The target is a DUF4304 domain-containing protein from Herbaspirillum.

Target sequence: MIEKTKFKKIFGEVFSGSGFAKKGQRWLLPGKDAIVVVNLQKSDFAEKFYVNIGIWLRALGESEFPQENHCQIQVRLGSLFAEHVSLIDKACSLELAEQSDIDELLTILRERLVPFCRLSLTLEGLRQHAEAKLFVGALIFKQARDLLEIA

Starting nanobody, numbered sequentially along the chain: QVQLQESGGGLVQAGESLRLSCAASGGTSSINIMGWFRQAPGKEREFVASIYSSNGSTYAMDFVKGRFTISRDNSKNTLYLQMNSLKPEDTAVYYCAAAKRWLDLFDRDGDDYWGQGTQVTVSS

The predicted pose of the binder on its target:
């Protein structure tokens, strides 16, 4: 069991230490072609968090601090790295998470998510993610699919 | 707190049309997306179409594109699915769903609300 405030703090330190700018409960990484948004969403139904990633494509509209649920590409962490979904779910449960689960989550965030976000700042990087099947579990709006040249 | 009630299902012949309705009540002010899912016997539930309340944007799966149209009447908090050119493979229980976020609808344990479903049967 972990306190909500402690979880938020250790989660946010990953992104603050990695060059993201914080706006409320969002961490943003602006790039050449896109702005990546990581959002920590508290469940209204249970004592747990969801980790949401939004990618705002600059060619499709102007926004300085987009919300992840307005982005043309949206994915949940457990859908992005589906091989880790059970760990991610447990680590984000305030009642079930053990310290070892949280440590593994932080490793995933630092070693998988942050590099994913950095590569997502250009259209070329996003196309590489699509070729690597990282967007299979993502919402990608038609305009974004067209721009990225994916079906 | 949010309650969803589907209606408009029934038995129709292939090629005919049907309009489903979903009335939403309760604490609906935080709901930003509504959508339709369907489940045929022995199959996984599948997404059909969704609509954002904030801007009216819609998203629909390719297997229904051009045949089904999702819409919403904000004054009545009612979601619609107009189903044209129905085929026997459209036979399923159709469910209305609602959430604060699009991603909540696709997480198996997400923050979403569901109706009881309405049966659509399309005979050849």
């Amino acid at each position: 069991m972990i306190e909500k405030t402690k979880f938020k703090k250790i989660f946010g330190e990953v992104f603050s230490g990695s060059g993201f700018a914080k706006k409320g409960q969002r961490w943003l990484l602006p790039g050449k072609d896109a702005i990546v948004v990581v959002n920590l969403q508290k469940s209204d139904f249970a004592e747990k968090f969801y980790v949401n990633i939004g990618i705002w494509l600059r060619a499709l509209g102007e926004s300085e601090f987009p919300q992840e649920n307005h982005c043309q590409i949206q994915v949940r962490l457990g859908s992005l790295f589906a091989e880790h979904v059970s760990l991610i779910d447990k680590a984000c449960s305030l009642e079930l998470a053990e310290q070892s689960d949280i440590d593994e989550l932080l490793t995933i965030l630092r070693e998988r998510l942050v590099p994913f976000c950095r590569l997502s700042l250009t259209l070329e990087g996003l196309r590489q993610h699509a070729e690597a099947k990282l967007f299979v579990g993502a919402l990608i709006f038609k305009q974004a699919r067209d721009l990225l040249e994916i079906a | 707190q949010v309650q969803l009630q589907e209606s408009g299902g029934g038995l129709v012949q292939a090629g005919e049309s049907l309009r489903l309705s979903c009335a939403a009540s309760g604490g609906t002010s935080s709901i930003n997306i509504m959508g339709w899912f369907r489940q045929a016997p022995g199959k996984e539930r599948e997404f059909v179409a969704s609509i954002y309340s904030s801007n009216g944007s819609t998203y629909a799966m390719d297997f229904v594109k051009g045949r089904f149209t999702i819409s919403r009447d904000n004054s009545k908090n009612t979601l619609y699915l107009q189903m044209n050119s129905l085929k026997p493979e459209d036979t399923a229980v159709y469910y209305c769903a609602a959430a604060k976020r699009w991603l909540d609808l696709f997480d198996r344990d997400g923050d979403d609300y569901w109706g009881q479903g309405t049966q659509v049967t399309v005979s050849s």

All structures and binding effects described here are model predictions, and none is an experimental finding.

The first trial gave the binder threonine in place of Tyr52 and histidine in place of Tyr59 in CDR2, with glutamate in place of Asp104 and glycine in place of Asp107 in CDR3. The variant was predicted to associate far less readily than the starting design, and no reliable pose emerged. Both aspartates had formed salt bridges with the target's Arg76, so lengthening one and removing the other may have disturbed that pairing.

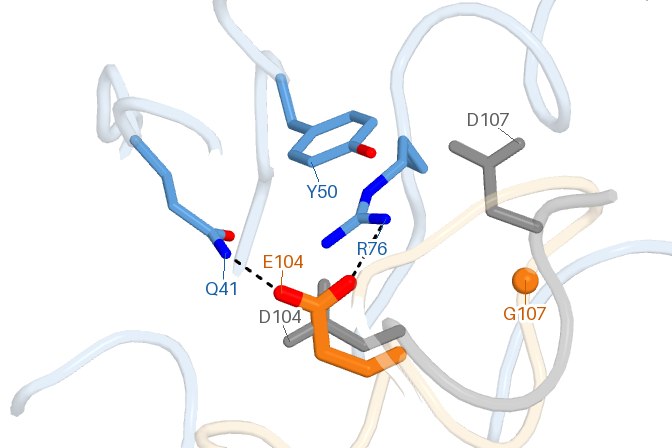
Glutamate in place of Asp104 and glycine in place of Asp107 near the target's Gln41, Tyr50 and Arg76, with old side chains gray, new ones orange and target residues blue. Only one of the repeated predictions is pictured each time, with dashes for its possible hydrogen bonds; the text goes by what most predictions agree on, which may be fewer bonds.

The second trial, again on the starting design, put isoleucine in place of Tyr52, phenylalanine in place of Leu103, tyrosine in place of Asp111 and asparagine in place of Asp112. These edits made the modelled binding far worse and left the pose uncertain. The binder's Asp111 had hydrogen-bonded to the target's Ser43, Tyr50 and the backbone of Asp44, a network that a bulky ring would probably struggle to reproduce.

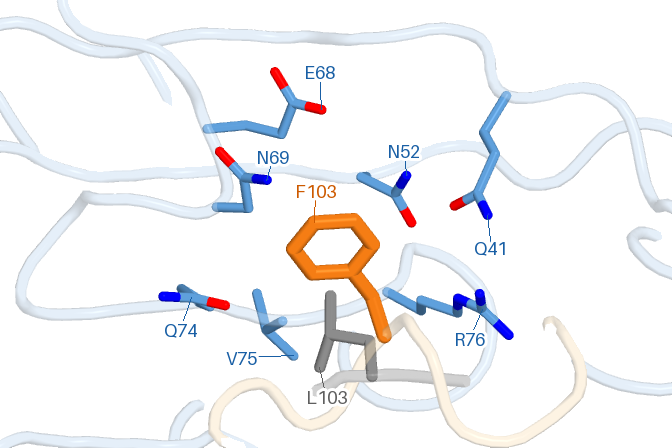
Phenylalanine in place of Leu103, with the target's Asn52, Gln74, Val75 and Arg76.

Next came arginine in place of Lys100, phenylalanine in place of Leu103, tyrosine in place of Arg108 and phenylalanine in place of Tyr113. The combination seemed to hurt predicted binding badly. Three edits were conservative, but tyrosine lacked the charge that had paired the binder's Arg108 with the target's Asp89. Without a dependable pose, the cause stayed open.

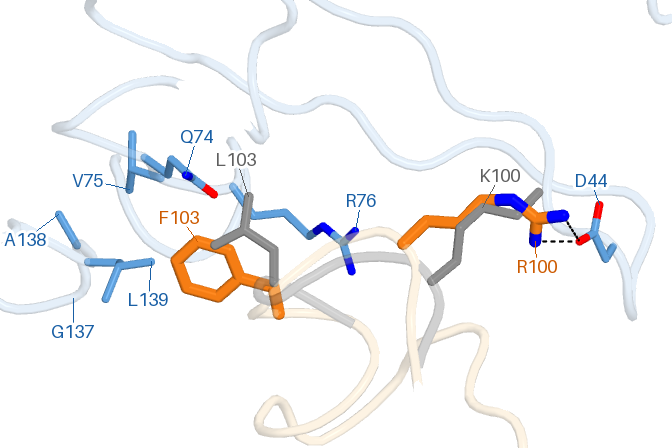
Phenylalanine in place of Leu103 and arginine in place of Lys100, with the target's Asp44, Gln74, Val75 and Arg76.

Histidine in place of Tyr52, glutamate in place of Tyr59, leucine in place of Arg101 and tyrosine in place of Gly110 rendered the binder far less sticky in the prediction. No clear pose was found. Leucine could not keep Arg101's salt bridge to the target's Glu68, and a ring replacing glycine may have crowded the loop near the target's Tyr50.

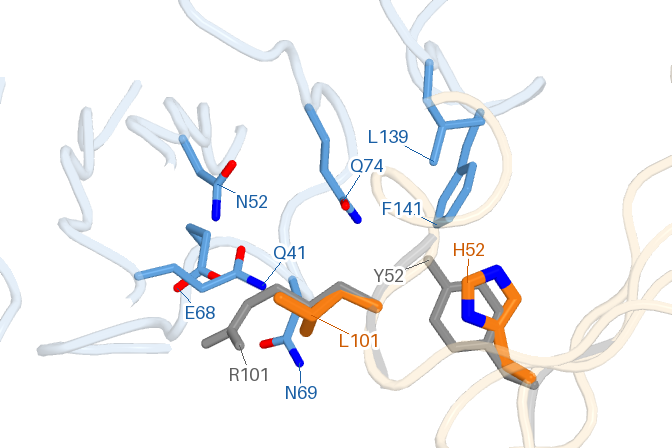
Leucine in place of Arg101 and histidine in place of Tyr52, laid onto the earlier pose near the target's Glu68, Gln74 and Phe141.

The fifth trial combined serine in place of Asp104, serine in place of Gly110, tyrosine in place of Asp111 and tryptophan in place of Asp112. This variant was expected to associate far less readily than the starting design and could not be placed with confidence. It had given up the carboxylates that engaged the target's Arg76 and Ser43, a plausible double cost.

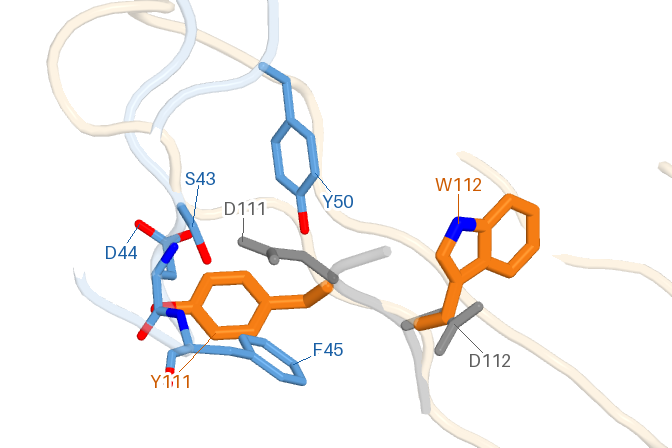
Tyrosine in place of Asp111 and tryptophan in place of Asp112, laid onto the earlier pose by the target's Ser43, Asp44, Phe45 and Tyr50.

Aspartate in place of Tyr59, phenylalanine in place of Trp102, glutamate in place of Asp104 and glutamine in place of Asp111 made predicted binding far worse, with no settled pose. The binder's Trp102 had rested against the target's Leu139, and phenylalanine offered less surface. Positions 104 and 111 stayed polar but grew longer, hinting that reach mattered there.

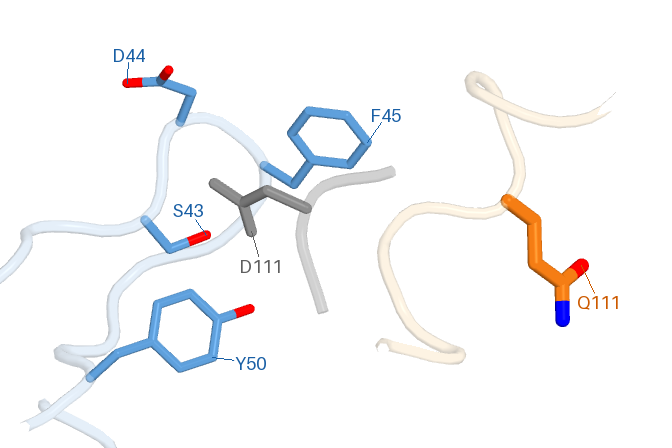
Glutamine in place of Asp111, laid onto the earlier pose by the target's Ser43, Asp44, Phe45 and Tyr50.

The seventh trial introduced tyrosine in place of Arg101, serine in place of Asp109 and tyrosine in place of Asp111. The change seemed to hurt greatly, and the prediction gave no trustworthy pose. The binder's Asp109 had bonded to the target's Lys48 and Tyr50 through its backbone, which serine retained, so the other two edits were likelier suspects.

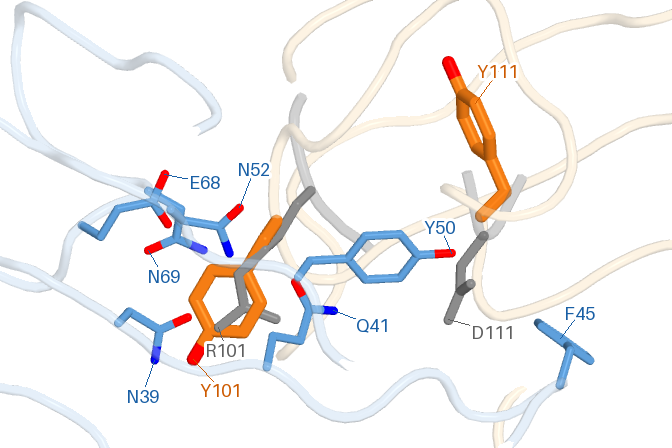
Tyrosines in place of Asp111 and Arg101, with the target's Gln41, Phe45, Tyr50 and Glu68.

Isoleucine in place of Tyr52, phenylalanine in place of Arg101 and tyrosine in place of Phe106 rendered the binder stickier than the starting design in the prediction. The binder's Phe101 gave up the salt bridge to the target's Glu68 but lay against its Gln41 and Asn69, whose flat amides can suit a ring. Tyr106, previously a phenylalanine without lasting contact, reached the target's Ala138 and Leu139. Ile52 lost the old contacts with the target's Gln74 and Phe141, and salt bridges elsewhere were reshuffled. New packing may have outweighed the losses, though no edit was tested alone. All three were carried forward in the best design so far.

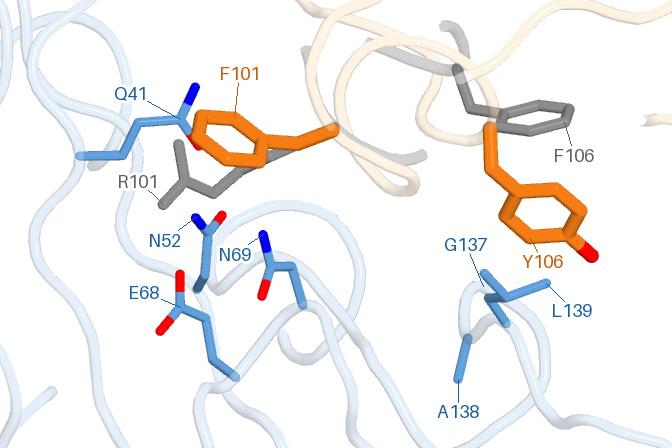
Phenylalanine in place of Arg101 and tyrosine in place of Phe106, with the target's Gln41, Asn69, Ala138 and Leu139.

The ninth trial added methionine in place of Asn55, leucine in place of Arg108 and glutamate in place of Asp109. The variant was predicted to associate far less readily than the best design so far, and its pose was unresolved. Leucine removed the salt bridge to the target's Asp89, perhaps leaving that acid unshielded from the binder's nearby acid at 109.

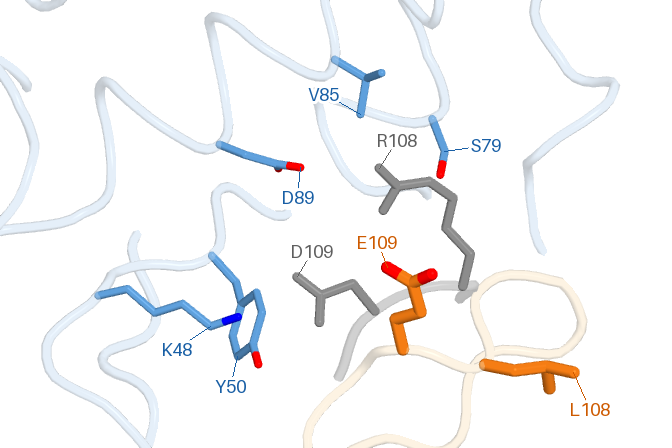
Glutamate in place of Asp109 and leucine in place of Arg108, laid onto the earlier pose near the target's Lys48, Tyr50 and Asp89.

Tyrosine in place of Phe101, phenylalanine in place of Leu103, glutamate in place of Asp107 and serine in place of Asp109 made the modelled binding worse. The pose shifted, and the binder's Tyr101 gained hydrogen bonds to the target's Asn39 and Glu68. However, Ser109 lost the salt bridge to the target's Lys48, while the binder's Trp102 and Tyr106 parted from the target's Phe141 and Leu139, respectively. The added hydrogen bonds apparently did not compensate.

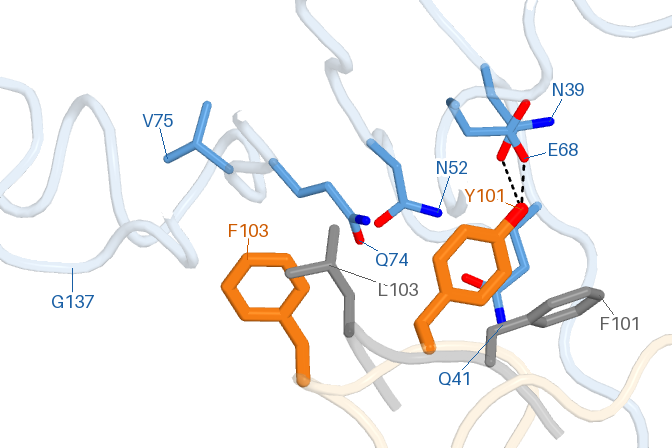
Phenylalanine in place of Leu103 and tyrosine in place of Phe101, with the target's Asn39, Glu68, Gln74 and Val75.

The eleventh trial used asparagine in place of Asp104, tryptophan in place of Arg108 and methionine in place of Tyr113. These edits seemed to hurt predicted binding severely, leaving no credible pose. They removed the charges facing the target's Arg76 and Asp89 and the ring resting on its Phe45, any of which could have mattered.

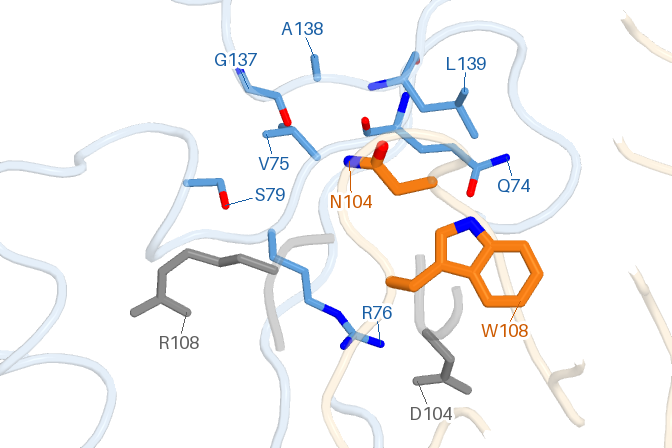
Asparagine in place of Asp104 and tryptophan in place of Arg108, laid onto the earlier pose near the target's Arg76 and Ser79.

Phenylalanine in place of Leu103, isoleucine in place of Asp104, asparagine in place of Tyr106 and leucine in place of Asp107 rendered the modelled binder far less sticky. Its placement was uncertain. Hydrocarbon side chains could not replace the aspartates' polar bonds to the target's Gln41, Arg76 and Ser79, and asparagine offered little to cover its Leu139.

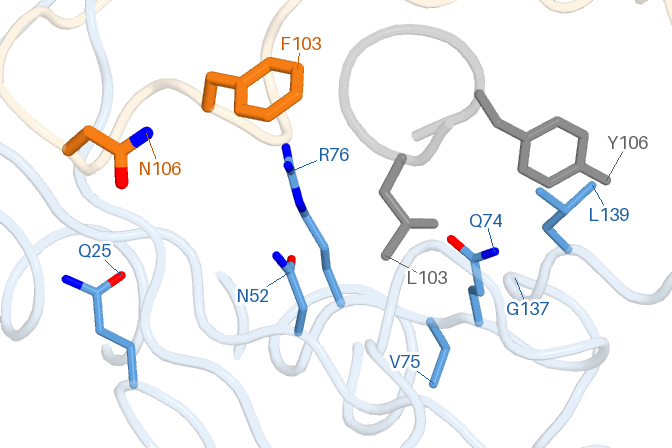
Phenylalanine in place of Leu103 and asparagine in place of Tyr106, laid onto the earlier pose by the target's Val75, Arg76 and Leu139.

With asparagine in place of Asp104, lysine in place of Arg108 and serine in place of Asp112, the next variant was predicted to associate far less readily than the best design so far. It had no convincing pose. Lysine kept the positive charge, and the binder's Asp112 had only grazed the target's Phe45, so suspicion fell on neutralizing the partner of the target's Arg76.

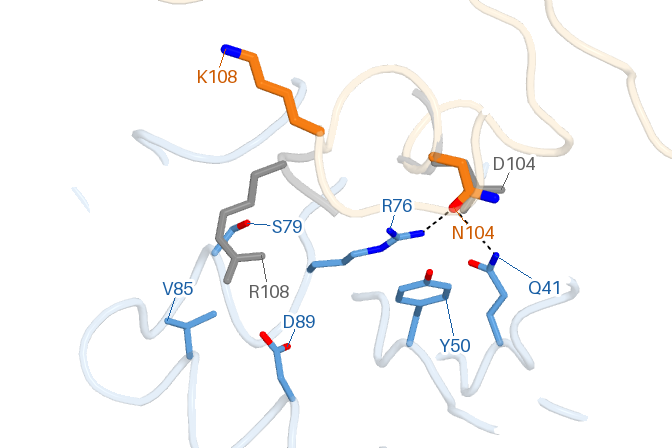
Asparagine in place of Asp104 and lysine in place of Arg108, with the target's Gln41, Arg76 and Asp89.

Glutamate in place of Leu103, glutamate in place of Tyr106 and serine in place of Asp109 made computed binding far worse, without a reliable pose. The binder's Leu103 had nestled against the target's Asn52, Gln74, Val75 and Arg76, and Tyr106 against its Ala138 and Leu139. Burying charges at those packing sites would probably have been costly.

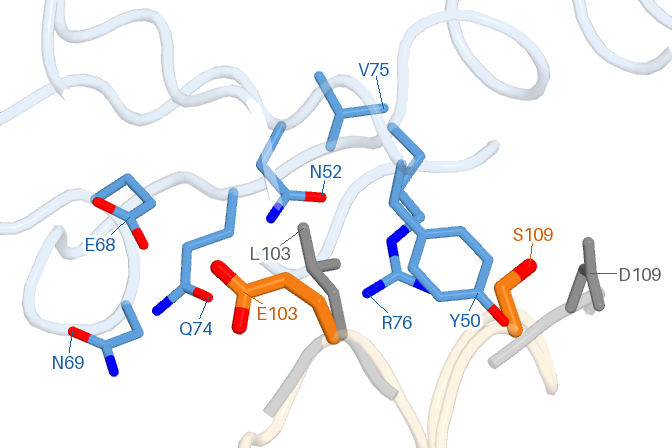
Glutamate in place of Leu103 and serine in place of Asp109, laid onto the earlier pose by the target's Tyr50, Val75 and Arg76.

The fifteenth trial brought phenylalanine in place of Leu103, glutamate in place of Asp109 and asparagine in place of Asp112. The change seemed to help predicted binding. The binder's Phe103 covered the target's Gln74, Val75 and Arg76, while Glu109 lost the salt bridge to the target's Lys48 but no longer sat close to the like-charged Asp89. Asn112 still only brushed the target's Phe45. The pose shifted, costing contacts with the target's Gln41 and Phe141 but bringing Ser30 and Asn32 of CDR1 into hydrogen bonds with its Asn69. Each edit had appeared in a poorer variant, so context evidently mattered. All three entered the best design so far.

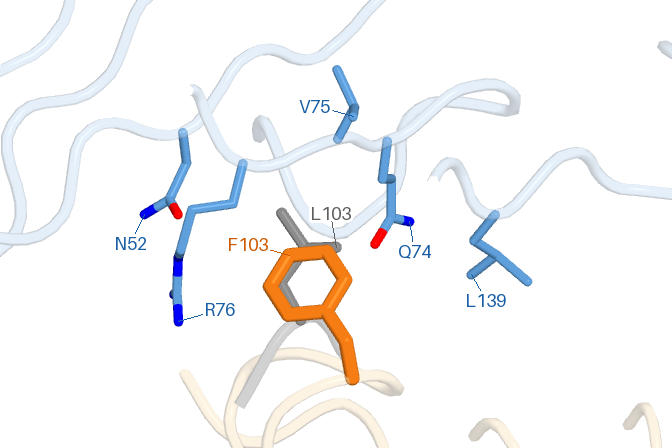
Phenylalanine in place of Leu103, with the target's Asn52, Gln74, Val75, Arg76 and Leu139.

Aspartate in place of Phe103, isoleucine in place of Asp104 and glutamate in place of Gly110 rendered the binder far less sticky in the model, with no dependable pose. Around the target's Arg76, this put a charge where a ring had packed and a hydrocarbon where a salt bridge had formed, probably mismatching both sites.

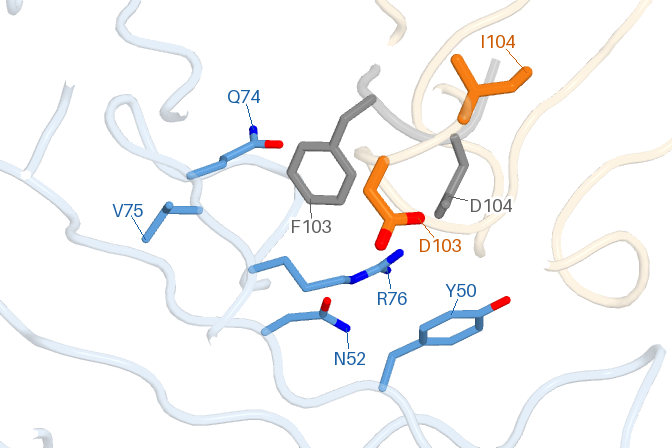
Aspartate in place of Phe103 and isoleucine in place of Asp104, laid onto the earlier pose by the target's Gln74, Val75 and Arg76.

The seventeenth trial placed valine in place of Ile33, methionine in place of Asn55, asparagine in place of Ser57 and lysine in place of Asp107. The variant was predicted to associate more readily than the best design so far. The binder's Asn55 had merely skimmed the target's Phe141, whereas the longer, nonpolar methionine packed against the ring, the likeliest source of the gain. Asn57 and Lys107 made only glancing contact with the target, and Val33 had no lasting contact. All four edits were kept.

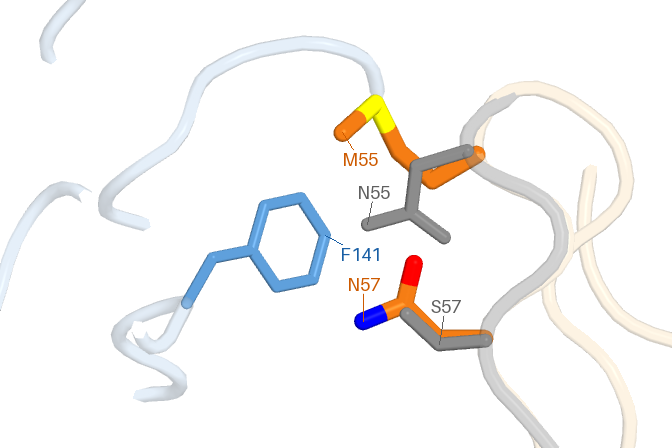
Methionine in place of Asn55 and asparagine in place of Ser57, beside the target's Phe141.

Tryptophan in place of Ser53, asparagine in place of Ser54, tyrosine in place of Phe101 and tyrosine in place of Asp111 made predicted binding far worse than that of the best design so far. No firm pose emerged. The binder's Ser54 had lain against the target's His70, where larger residues may not have fitted, and Asp111's hydrogen bonds were again at stake.

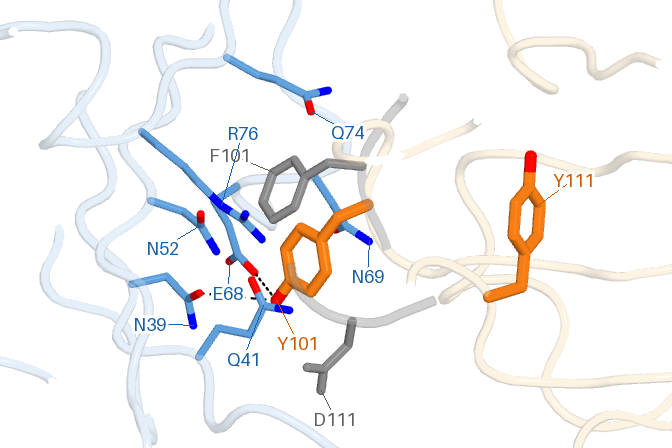
Tyrosines in place of Phe101 and Asp111, with the target's Asn52, Glu68, Asn69 and Gln74.

The best design overall came from the seventeenth trial and carried the edits of the eighth and fifteenth. It was predicted to bind far better than the start, with a confidently modelled interface.

Final sequence: QVQLQESGGGLVQAGESLRLSCAASGGTSSINVMGWFRQAPGKEREFVASIISSMGNTYAMDFVKGRFTISRDNSKNTLYLQMNSLKPEDTAVYYCAAAKFWFDLYKREGDNYWGQGTQVTVSS

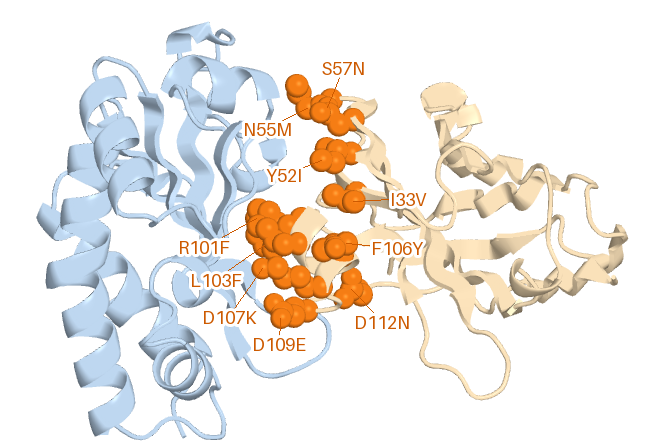
The final complex, with the target pale blue, the binder pale orange and side chains that differ from the start as orange spheres.

The predictions favored a CDR3 combining aromatic packing with short acidic anchors. The binder's Phe101 lay on the target's Asn52, Glu68, Asn69 and Gln74, Trp102 on its Leu139, Phe103 on its Gln74 to Arg76, and Tyr113 on its Phe45. The binder's Asp104 paired with the target's Arg76, and Asp111 bonded to its Ser43, Tyr50 and Asp44 backbone. Around this core, the binder's Lys100 paired with the target's Glu68, the nonpolar Ile52 and Met55 covered its Phe141, and the small polar Ser30, Asn32 and Ser54 met its Asn69 and His70.

Every variant that replaced the binder's Asp104, Asp111 or Arg108, or put an acid at 103, was predicted to bind far worse, and tyrosine at 101 appeared only in poorer variants. Because edits always came in groups, these cautions are inferences. The predictions favored preserving those charged residues and adding nonpolar contact around them.